Researcher: The target's only tryptophan lies in its last helix, surrounded by greasy neighbours, and the binder is a nanobody that meets it with its third loop. The target is a tail assembly chaperone, or perhaps one domain of it. Residues are numbered sequentially along each chain.
Target, tail assembly chaperone: MREFTTSAKVAQQAGDGNKLPDVKFKLDKVEMTCRAPKDAQLAYLVAAASTSRTQEDQVAAVLDFFEQTLDPMSLRVFRKRLLDTDDEFDFSDAMGIFTHVVEEWSARPTGSGSDS
Starting nanobody: QVQLVESGGGLVQPGGSLRLSCAASGSLFGLYIHGWYRQAPGKQRELVAHITYNDRTNYADSVKGRFTISRDNAKNTVYLQMNSLKPEDTAVYYCNEEFLLARILRGYDSSDLDSWGQGTQVTVSS

The predicted pose of the binder on its target:
Amino acid sequence: MREFTTSAKVAQQAGDGNKLPDVKFKLDKVEMTCRAPKDAQLAYLVAAASTSRTQEDQVAAVLDFFEQTLDPMSLRVFRKRLLDTDDEFDFSDAMGIFTHVVEEWSARPTGSGSDS
Amino acid sequence: QVQLVESGGGLVQPGGSLRLSCAASGSLFGLYIHGWYRQAPGKQRELVAHITYNDRTNYADSVKGRFTISRDNAKNTVYLQMNSLKPEDTAVYYCNEEFLLARILRGYDSSDLDSWGQGTQVTVSS
Repeated sequence: MREFTTSAKVAQQAGDGNKLPDVKFKLDKVEMTCRAPKDAQLAYLVAAASTSRTQEDQVAAVLDFFEQTLDPMSLRVFRKRLLDTDDEFDFSDAMGIFTHVVEEWSARPTGSGSDS
Repeated sequence: QVQLVESGGGLVQPGGSLRLSCAASGSLFGLYIHGWYRQAPGKQRELVAHITYNDRTNYADSVKGRFTISRDNAKNTVYLQMNSLKPEDTAVYYCNEEFLLARILRGYDSSDLDSWGQGTQVTVSS
């Protein structure tokens, strides 16, 4: 039986270069944090989204993104608001947050023009 | 992969206007950055404009002030309004969809996640 070991030395060698920063944002007056995902989480999210065939599957991929990246307190606020029938916070708002967070991590507008 | 269908190209006189449309059926717009590229005969394909779900836009210097990219999330459609057209704008215009998460994923070849339309011809001449 082959043994695989996780170690602080391996994580340290992989983790310090090119680490994505946490992204902070406000949901109304509440400060929220998306924690930088490790490479395995990114690969999983991309693989899940790349196999999505319907808008329903793609919605699930966005929600899974937040399940994996929001810190625990932010996730509780996010879920409470998203699932409250009387709350105006809805999936279109979550999509805006998703786009913002991923753009912050890319930090790389690809065109030659200015950002607007 | 989503099918991208461009429309709205054609022949127009200098100073005229055209509106290009790109229907991206079956996609969730927030997962993608949408763009218009163009390729004139004998030239390399060049960026014209990008737009994100949050309406963050970027334009090539040669089209700023004349072209406007926009989208309608309810119709899954991206538009390029082209005003004050010049002969230099003559090209095949391509709609493009770049998977947003691919920009931060290192070590993977993500080119299969991008989609391109077949293109629509815009000709500006008298």

Modeller: Structures and outcomes alike here are computed estimates, and only experiments could confirm them. In the starting model, binder Ile104, in CDR3, packs on target Trp105. Other CDR3 leucines cover nearby greasy helix surface, CDR1 lies along target Gln58, and Arg56 in CDR2 pairs with target Glu103. Each variant is compared with the parent, the best design so far.

Researcher: Start in CDR1, with serine in place of Gly26. The glycine makes only slight contact with target Gln58. What does the substitution do?

Modeller: Predicted affinity stays about level, so the parent is kept. Ser26 finds no steady partner on the target, and neighbouring Leu28 loses its packing on target Met95. A small polar side chain with nothing to bond probably adds little.

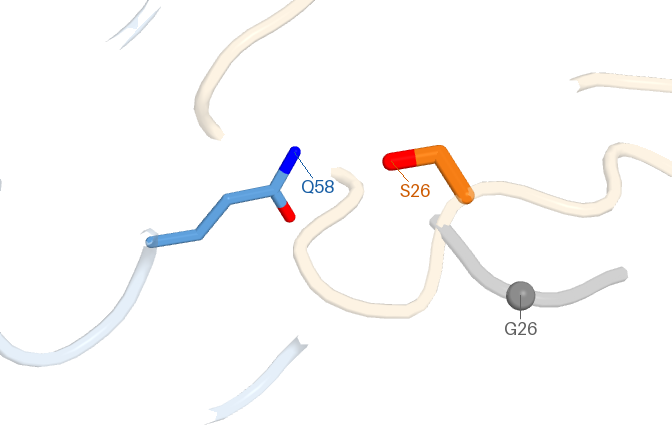
Serine (orange) in place of Gly26 (gray), near target Gln58 (blue), with the old binder laid onto the new pose. Only one of the repeated predictions is pictured each time, with dashes for its possible hydrogen bonds; some don't hold up in repeat predictions, and the text doesn't count them.

Researcher: In CDR3, consider leucine in place of Ile104. The isoleucine packs on target Leu20, Leu42, Trp105 and Ser106.

Modeller: Predicted affinity rises, and this variant becomes the parent. Leu104 keeps Leu42, Trp105 and Ser106 but exchanges Leu20 for Val102. Both side chains are greasy and equal in size, so the difference probably lies in shape.

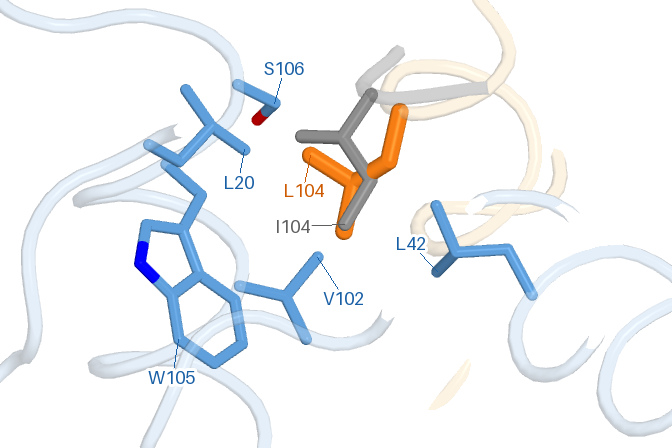
Leucine in place of Ile104, with target Leu20, Leu42, Val102, Trp105 and Ser106.

Researcher: Now four substitutions together: arginine in place of Leu31, glutamine in place of Tyr53, tyrosine in place of Glu97 and valine in place of Arg106. Leu31 packs on target Gln58, Val62 and Phe98. Tyr53 hydrogen-bonds to the backbone of target Ser92 and packs on Met95, Gly96 and Thr99. Glu97 and Arg106 only graze target Arg53 and Asn18.

Modeller: Predicted affinity falls steeply, and the parent stands. The model cannot place this variant reliably, so no new contacts can be read. A charged arginine would suit the greasy surface beside Val62 and Phe98 poorly, but the four changes cannot be separated.

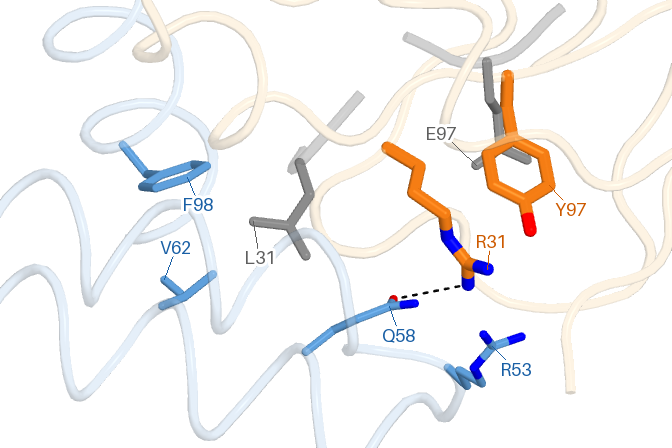
Arginine in place of Leu31 and tyrosine in place of Glu97, with target Arg53, Gln58, Val62 and Phe98.

Researcher: Return to Gly26, this time with asparagine in its place. In the current parent, the glycine's backbone hydrogen-bonds to target Gln58.

Modeller: There is no real change in predicted affinity, and the parent remains. Asn26 makes the same backbone hydrogen bond to Gln58. That bond probably depends little on the side chain.

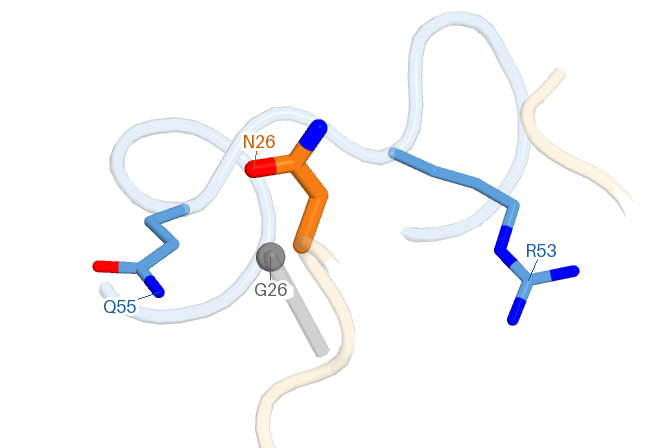
Asparagine in place of Gly26, with target Arg53 and Gln55.

Researcher: What about isoleucine in place of Ala102, in CDR3? The alanine comes only lightly against target Val46.

Modeller: The predicted affinity falls, so the substitution is not carried forward. Ile102 does pack on Val46, so the contacts alone don't explain the loss. The extra bulk may crowd the loop.

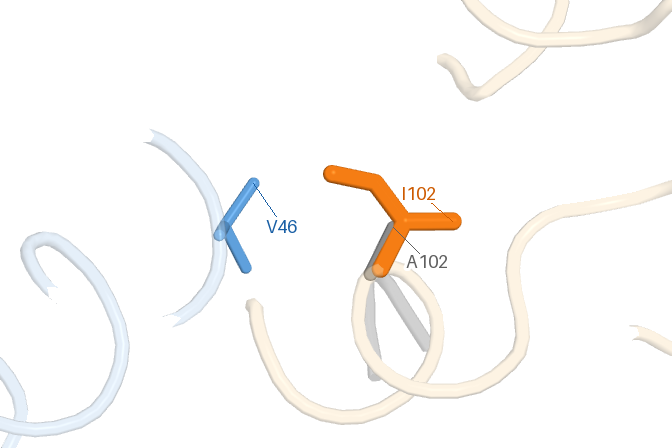
Isoleucine in place of Ala102, beside target Val46.

Researcher: The following variant combines alanine in place of Gly26, serine in place of Leu101, methionine in place of Leu105 and isoleucine in place of Leu113. Gly26 has its backbone bond to target Gln58. Leu101 packs on Phe65, Phe98 and Val102, and Leu105 on Leu42 and Val46. Leu113, late in CDR3, hydrogen-bonds through its backbone to target Arg53.

Modeller: A large fall in predicted affinity follows, and the parent is unchanged. No dependable interface emerges from the model. Polar serine is a poor match for the greasy patch under Leu101, but blame cannot be assigned within the group.

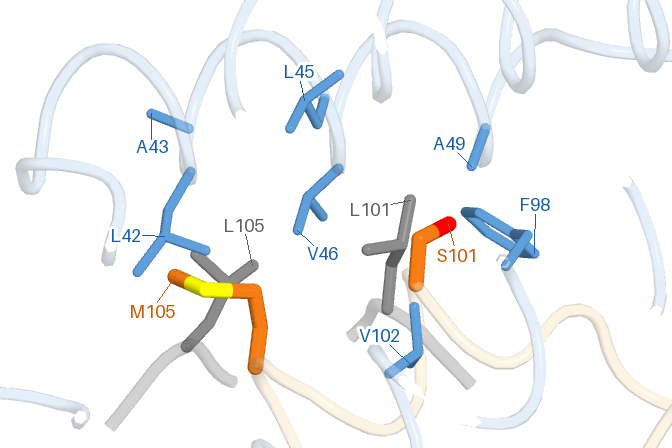
Serine in place of Leu101 and methionine in place of Leu105, with target Leu42, Ala43, Leu45, Val46, Ala49, Phe98 and Val102.

Researcher: Take methionine in place of Tyr32, a single substitution in CDR1. The tyrosine packs on target Arg53.

Modeller: Predicted affinity falls sharply, and the parent holds. The new side chain has no trustworthy placement. Methionine lacks the aromatic ring and hydroxyl of tyrosine, and one or both probably matter here.

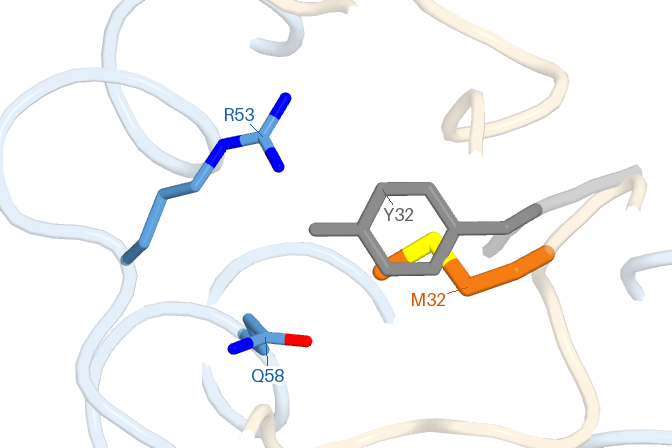
Methionine in place of Tyr32, laid onto the earlier design's pose, with target Arg53 and Gln58.

Researcher: Another group of four: tyrosine in place of Leu28, serine in place of Tyr53, alanine in place of Leu101 and proline in place of Arg103. Leu28 hydrogen-bonds through its backbone to target Gln58 and packs on Gln58, Val59, Phe91 and Met95. Tyr53 bonds to the backbone of Ser92 and packs on Met95, Gly96 and Thr99. Leu101 covers Phe65, Phe98 and Val102, while Arg103 packs on Ser106.

Modeller: Here predicted affinity rises, and all four substitutions enter the new parent. Tyr28 keeps the backbone bond and packs on Val59 and Met95. Ser53 only skims Thr99, Ala101 packs on Val102, and Pro103 has no steady contact. The pose shifts: the backbone of Ser27 bonds to target Gln55, Leu31 reaches Met95 and Phe99 reaches Leu45. Contacts from Val2, Gly30 and Asn54 to target Arg53, Thr99 and Gly96 disappear. With gains and losses mixed, the contacts don't show which substitution helps.

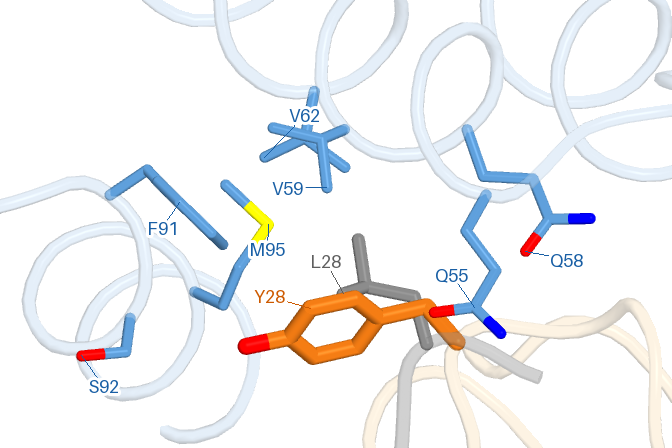
Tyrosine in place of Leu28, with target Gln55, Gln58, Val59, Val62, Phe91, Ser92 and Met95.

Researcher: Consider proline in place of Arg106, in CDR3. The arginine has no steady contact with the target.

Modeller: Predicted affinity is essentially unchanged, and the parent is retained. Pro106 packs on target Asp39, and Ala102 now packs on Val46. Uncharged proline cannot pair with the aspartate's charge, so the new contact may be worth little.

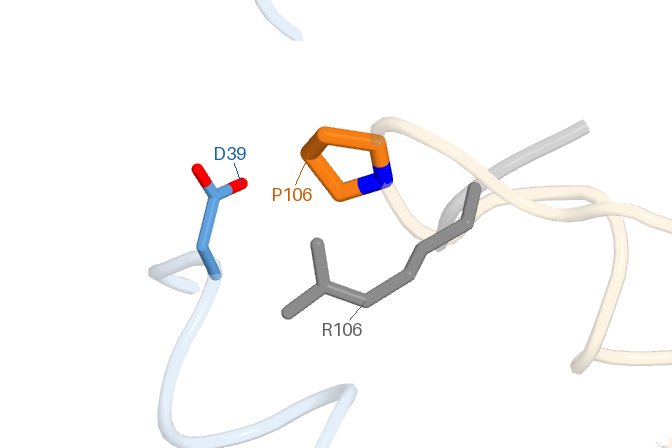
Proline in place of Arg106, beside target Asp39.

Researcher: This variant has leucine in place of Tyr28, tyrosine in place of Ser53, alanine in place of Leu100 and isoleucine in place of Leu105. Tyr28 bonds through its backbone to target Gln58 and packs on Val59 and Met95. Ser53 lightly meets Thr99, Leu100 packs on Thr99 and Val102, and Leu105 on Ala43 and Val46.

Modeller: It loses predicted affinity, and the parent stays. Leu28 moves to Gln55, with a backbone bond and packing. Tyr53 packs on Met95, Gly96 and Thr99, Ala100 on Phe98, and Ile105 only on Val46. As the pose shifts, Tyr32 bonds to Gln58 and Ala101 packs on Leu45, but Ser27 loses its backbone bond to Gln55. Small alanine probably covers less greasy surface than Leu100, though its share of the fall is unknown.

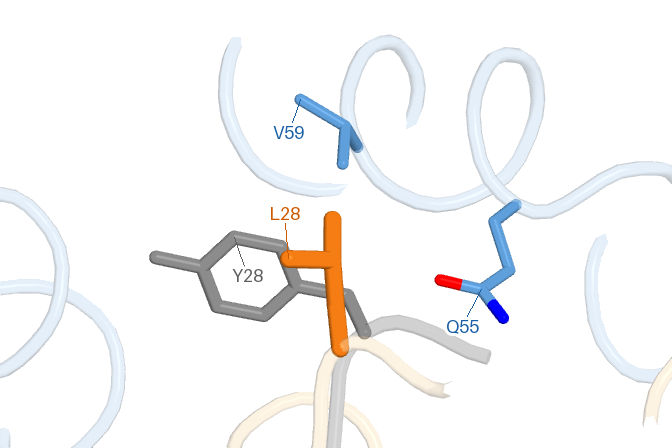
Leucine in place of Tyr28, with the old binder laid onto the new pose and target Gln55 and Val59 drawn.

Researcher: Next come leucine in place of Ser27, isoleucine in place of Leu31, and tyrosine in place of both Ala101 and Ala102. Ser27 holds the backbone bond to target Gln55. Leu31 packs on Gln58, Val62, Met95 and Phe98, Ala101 packs on Val102, and Ala102 lightly meets Val46.

Modeller: Predicted affinity drops a long way, leaving the parent in place. The model offers no reliable pose to interpret. Two bulky tyrosines in place of small alanines may not fit, but the other substitutions could contribute.

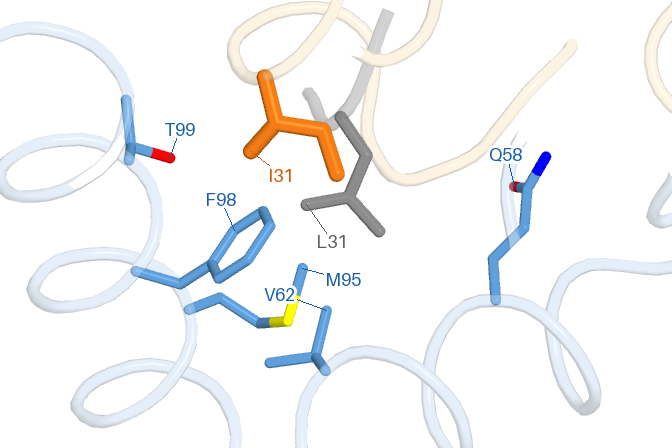
Isoleucine in place of Leu31, with target Gln58, Val62, Met95, Phe98 and Thr99.

Researcher: Try alanine in place of Gly26, glycine in place of Ser27, leucine in place of Tyr32 and phenylalanine in place of Leu104. Gly26 and Ser27 make backbone bonds to target Gln58 and Gln55. Tyr32 bonds to the backbone of Ala49 and packs on Gln58, while Leu104 packs on Leu42 and Trp105.

Modeller: The fall in predicted affinity is large, so the parent persists. Residues 26, 27 and 32 keep only loose contacts, and Phe104 packs on Leu20 and Trp105 but not Leu42. In a shifted pose, Tyr28 packs on Gln58 and Ser53 bonds to Glu103, while Phe99 loses Leu45 and Val46 and Leu105 loses Ala43. Leucine cannot replace the hydrogen bond from Tyr32's side chain, which may be part of the cost.

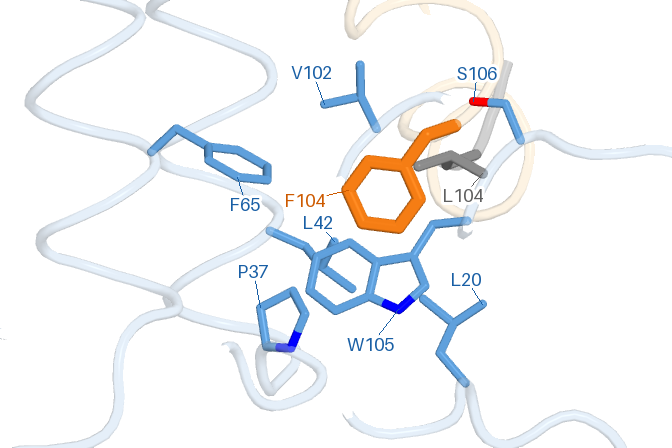
Phenylalanine in place of Leu104, with target Leu20, Pro37, Leu42, Phe65, Val102, Trp105 and Ser106.

Researcher: Now isoleucine in place of Leu113, on its own. The leucine just reaches target Ser50.

Modeller: Predicted affinity rises, and the variant becomes the parent. Ile113 itself has no steady contact with the target, although Ala102 now packs on Val46. The contacts give no clear reason for the gain; an indirect effect on the loop is possible.

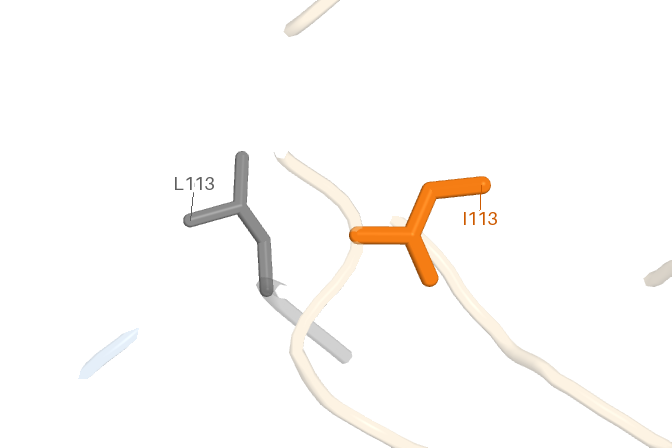
Isoleucine in place of Leu113, with no target residue close enough to be drawn.

Researcher: Four more together: valine in place of Tyr28, serine in place of Gly30, tyrosine in place of Ser53 and leucine in place of Arg56. Tyr28 packs on target Gln55, Val59 and Met95 and has its backbone bond to Gln58. Gly30 and Ser53 lightly meet Thr99. Arg56 packs on Glu103 and forms a salt bridge with it.

Modeller: Predicted affinity falls heavily, and the parent is kept. Val28 retains the backbone bond and packs on Gln55 and Gln58, but no longer on Val59 or Met95. Ser30 and Tyr53 make only slight contacts, Leu56 grazes Glu103, and Phe99 loses Val62. Uncharged leucine cannot form the salt bridge, a plausible but unisolated cause.

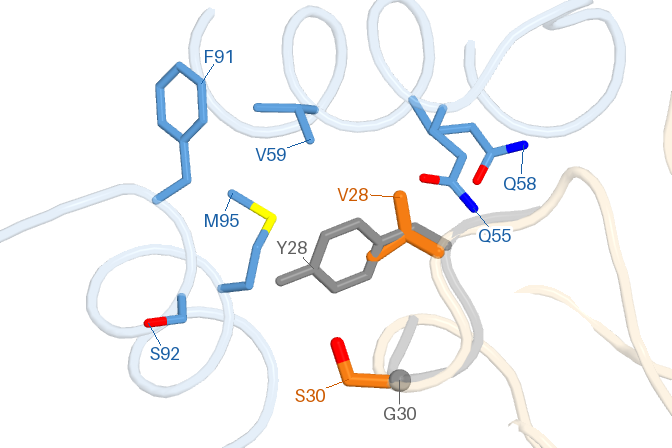
Valine in place of Tyr28 and serine in place of Gly30, with target Gln55, Gln58, Val59, Phe91, Ser92 and Met95.

Researcher: And serine in place of Asn54, methionine in place of Phe99, phenylalanine in place of Leu100 and glutamine in place of Leu104? Asn54 hydrogen-bonds to target Glu103 and packs on it. Phe99 packs on Leu45, Val46, Ala49, Val62 and Phe98, Leu100 on Thr99 and Val102, and Leu104 on Leu42 and Trp105.

Modeller: That variant falls far in predicted affinity, so the parent is unchanged. Its interface cannot be modelled dependably. Polar glutamine is a poor match for Leu42 and Trp105, but the combination hides each residue's effect.

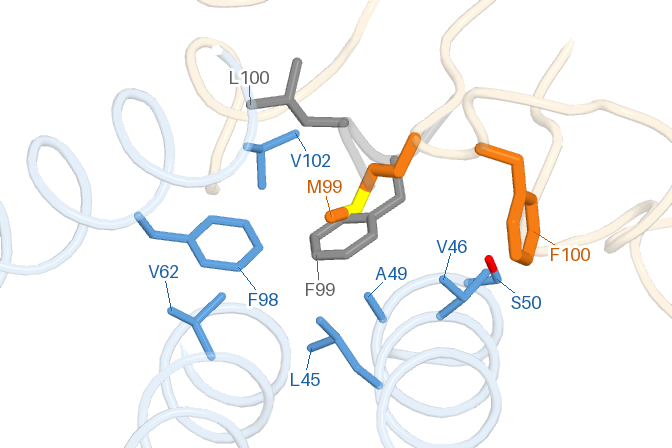
Methionine in place of Phe99 and phenylalanine in place of Leu100, laid onto the earlier design's pose, with target Leu45, Val46, Ala49, Ser50, Val62, Phe98 and Val102.

Researcher: Consider asparagine in place of Ser27, lysine in place of Arg56, histidine in place of Ala101 and methionine in place of Leu104. The old residues meet target Gln55 through a backbone bond, Glu103 through a salt bridge and packing, Val102, and Leu42 with Trp105, respectively.

Modeller: Predicted affinity again falls by a wide margin, and the parent remains. No new contact can be trusted. Lysine keeps the positive charge, so loss of charge at residue 56 cannot be the explanation; the contacts don't identify another.

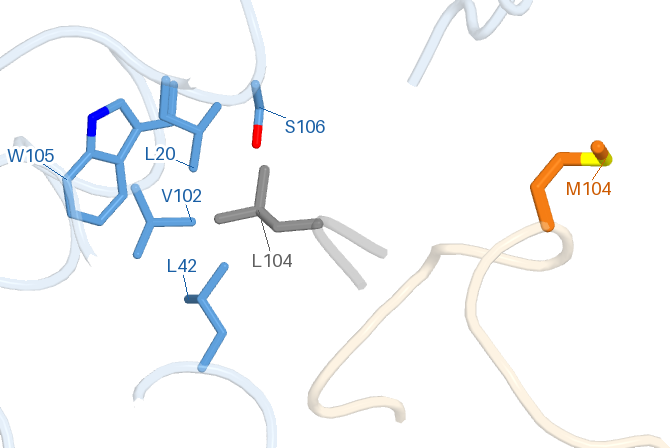
Methionine in place of Leu104, laid onto the earlier design's pose, with target Leu20, Leu42, Val102, Trp105 and Ser106.

Researcher: What follows from glycine in place of Asn54, in CDR2? The asparagine hydrogen-bonds to target Glu103 and packs on it.

Modeller: Predicted affinity holds about steady, and the parent is not replaced. Gly54 only brushes Glu103, while binder Gln1 gains a hydrogen bond to target Arg53. That new polar contact may offset the lost one.

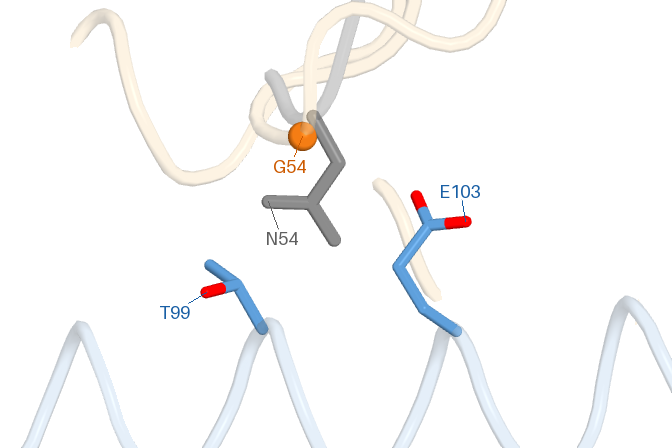
Glycine in place of Asn54, with target Thr99 and Glu103.

Researcher: Then leucine in place of Phe99, alone. The phenylalanine packs on target Leu45, Val46, Ala49, Val62 and Phe98.

Modeller: Predicted affinity falls drastically, and the parent stands. The model no longer gives a dependable pose. Leucine is greasy too, so the larger aromatic ring probably matters.

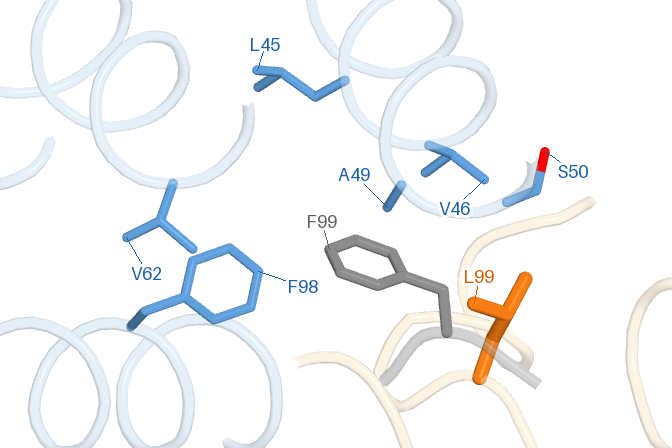
Leucine in place of Phe99, with target Leu45, Val46, Ala49, Ser50, Val62 and Phe98.

Researcher: Which design finishes best?

Modeller: The parent carrying isoleucine at position 113 does, with a predicted affinity far above the starting design's. It also carries Tyr28, Ser53, Ala101, Pro103 and Leu104.
Final nanobody: QVQLVESGGGLVQPGGSLRLSCAASGSYFGLYIHGWYRQAPGKQRELVAHITSNDRTNYADSVKGRFTISRDNAKNTVYLQMNSLKPEDTAVYYCNEEFLAAPLLRGYDSSDIDSWGQGTQVTVSS

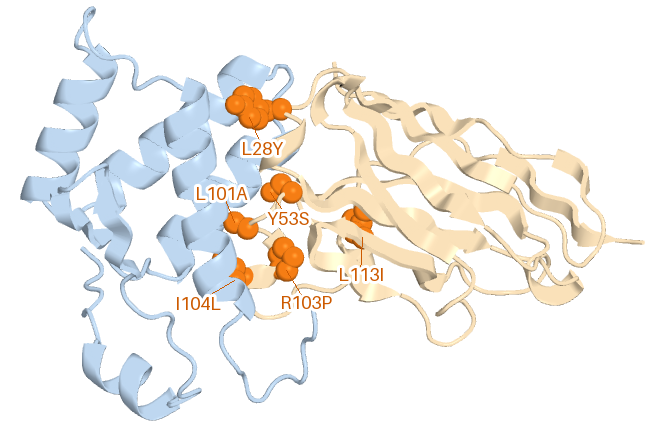
The whole final complex, with the target pale blue, the binder pale orange and the side chains that differ from the start shown as orange spheres.

Researcher: What does this target want from a binder?

Modeller: The predictions favor a large aromatic side chain at Phe99, over target Leu45, Val46, Ala49, Val62 and Phe98, and a tyrosine at position 32, near target Gln58. Single substitutions support both. Leucine is favored over isoleucine at 104, against target Leu42 and Trp105; phenylalanine, glutamine and methionine there appear only in groups that fall.

Researcher: And the less certain positions?

Modeller: Leu31, Leu100 and Leu105 cover greasy surface, and Arg56 pairs with target Glu103. Keeping them is sensible, but their replacements were only tested in groups. Tyr28 has similar, indirect support. Position 102 favors small alanine over isoleucine, and alanine at 101 belongs to the best design, though its own effect is not isolated. Ile113 helps for reasons the contacts don't show.

Researcher: Where is there freedom, and what should be avoided?

Modeller: Position 26 tolerates serine or asparagine, 54 tolerates glycine, and 106 tolerates proline, all with little predicted change. The predictions advise against shrinking Phe99, replacing Tyr32 with methionine, or adding bulk at Ala102. Placing polar or charged groups against the greasy helix surface also looks risky, though that evidence comes from combined substitutions.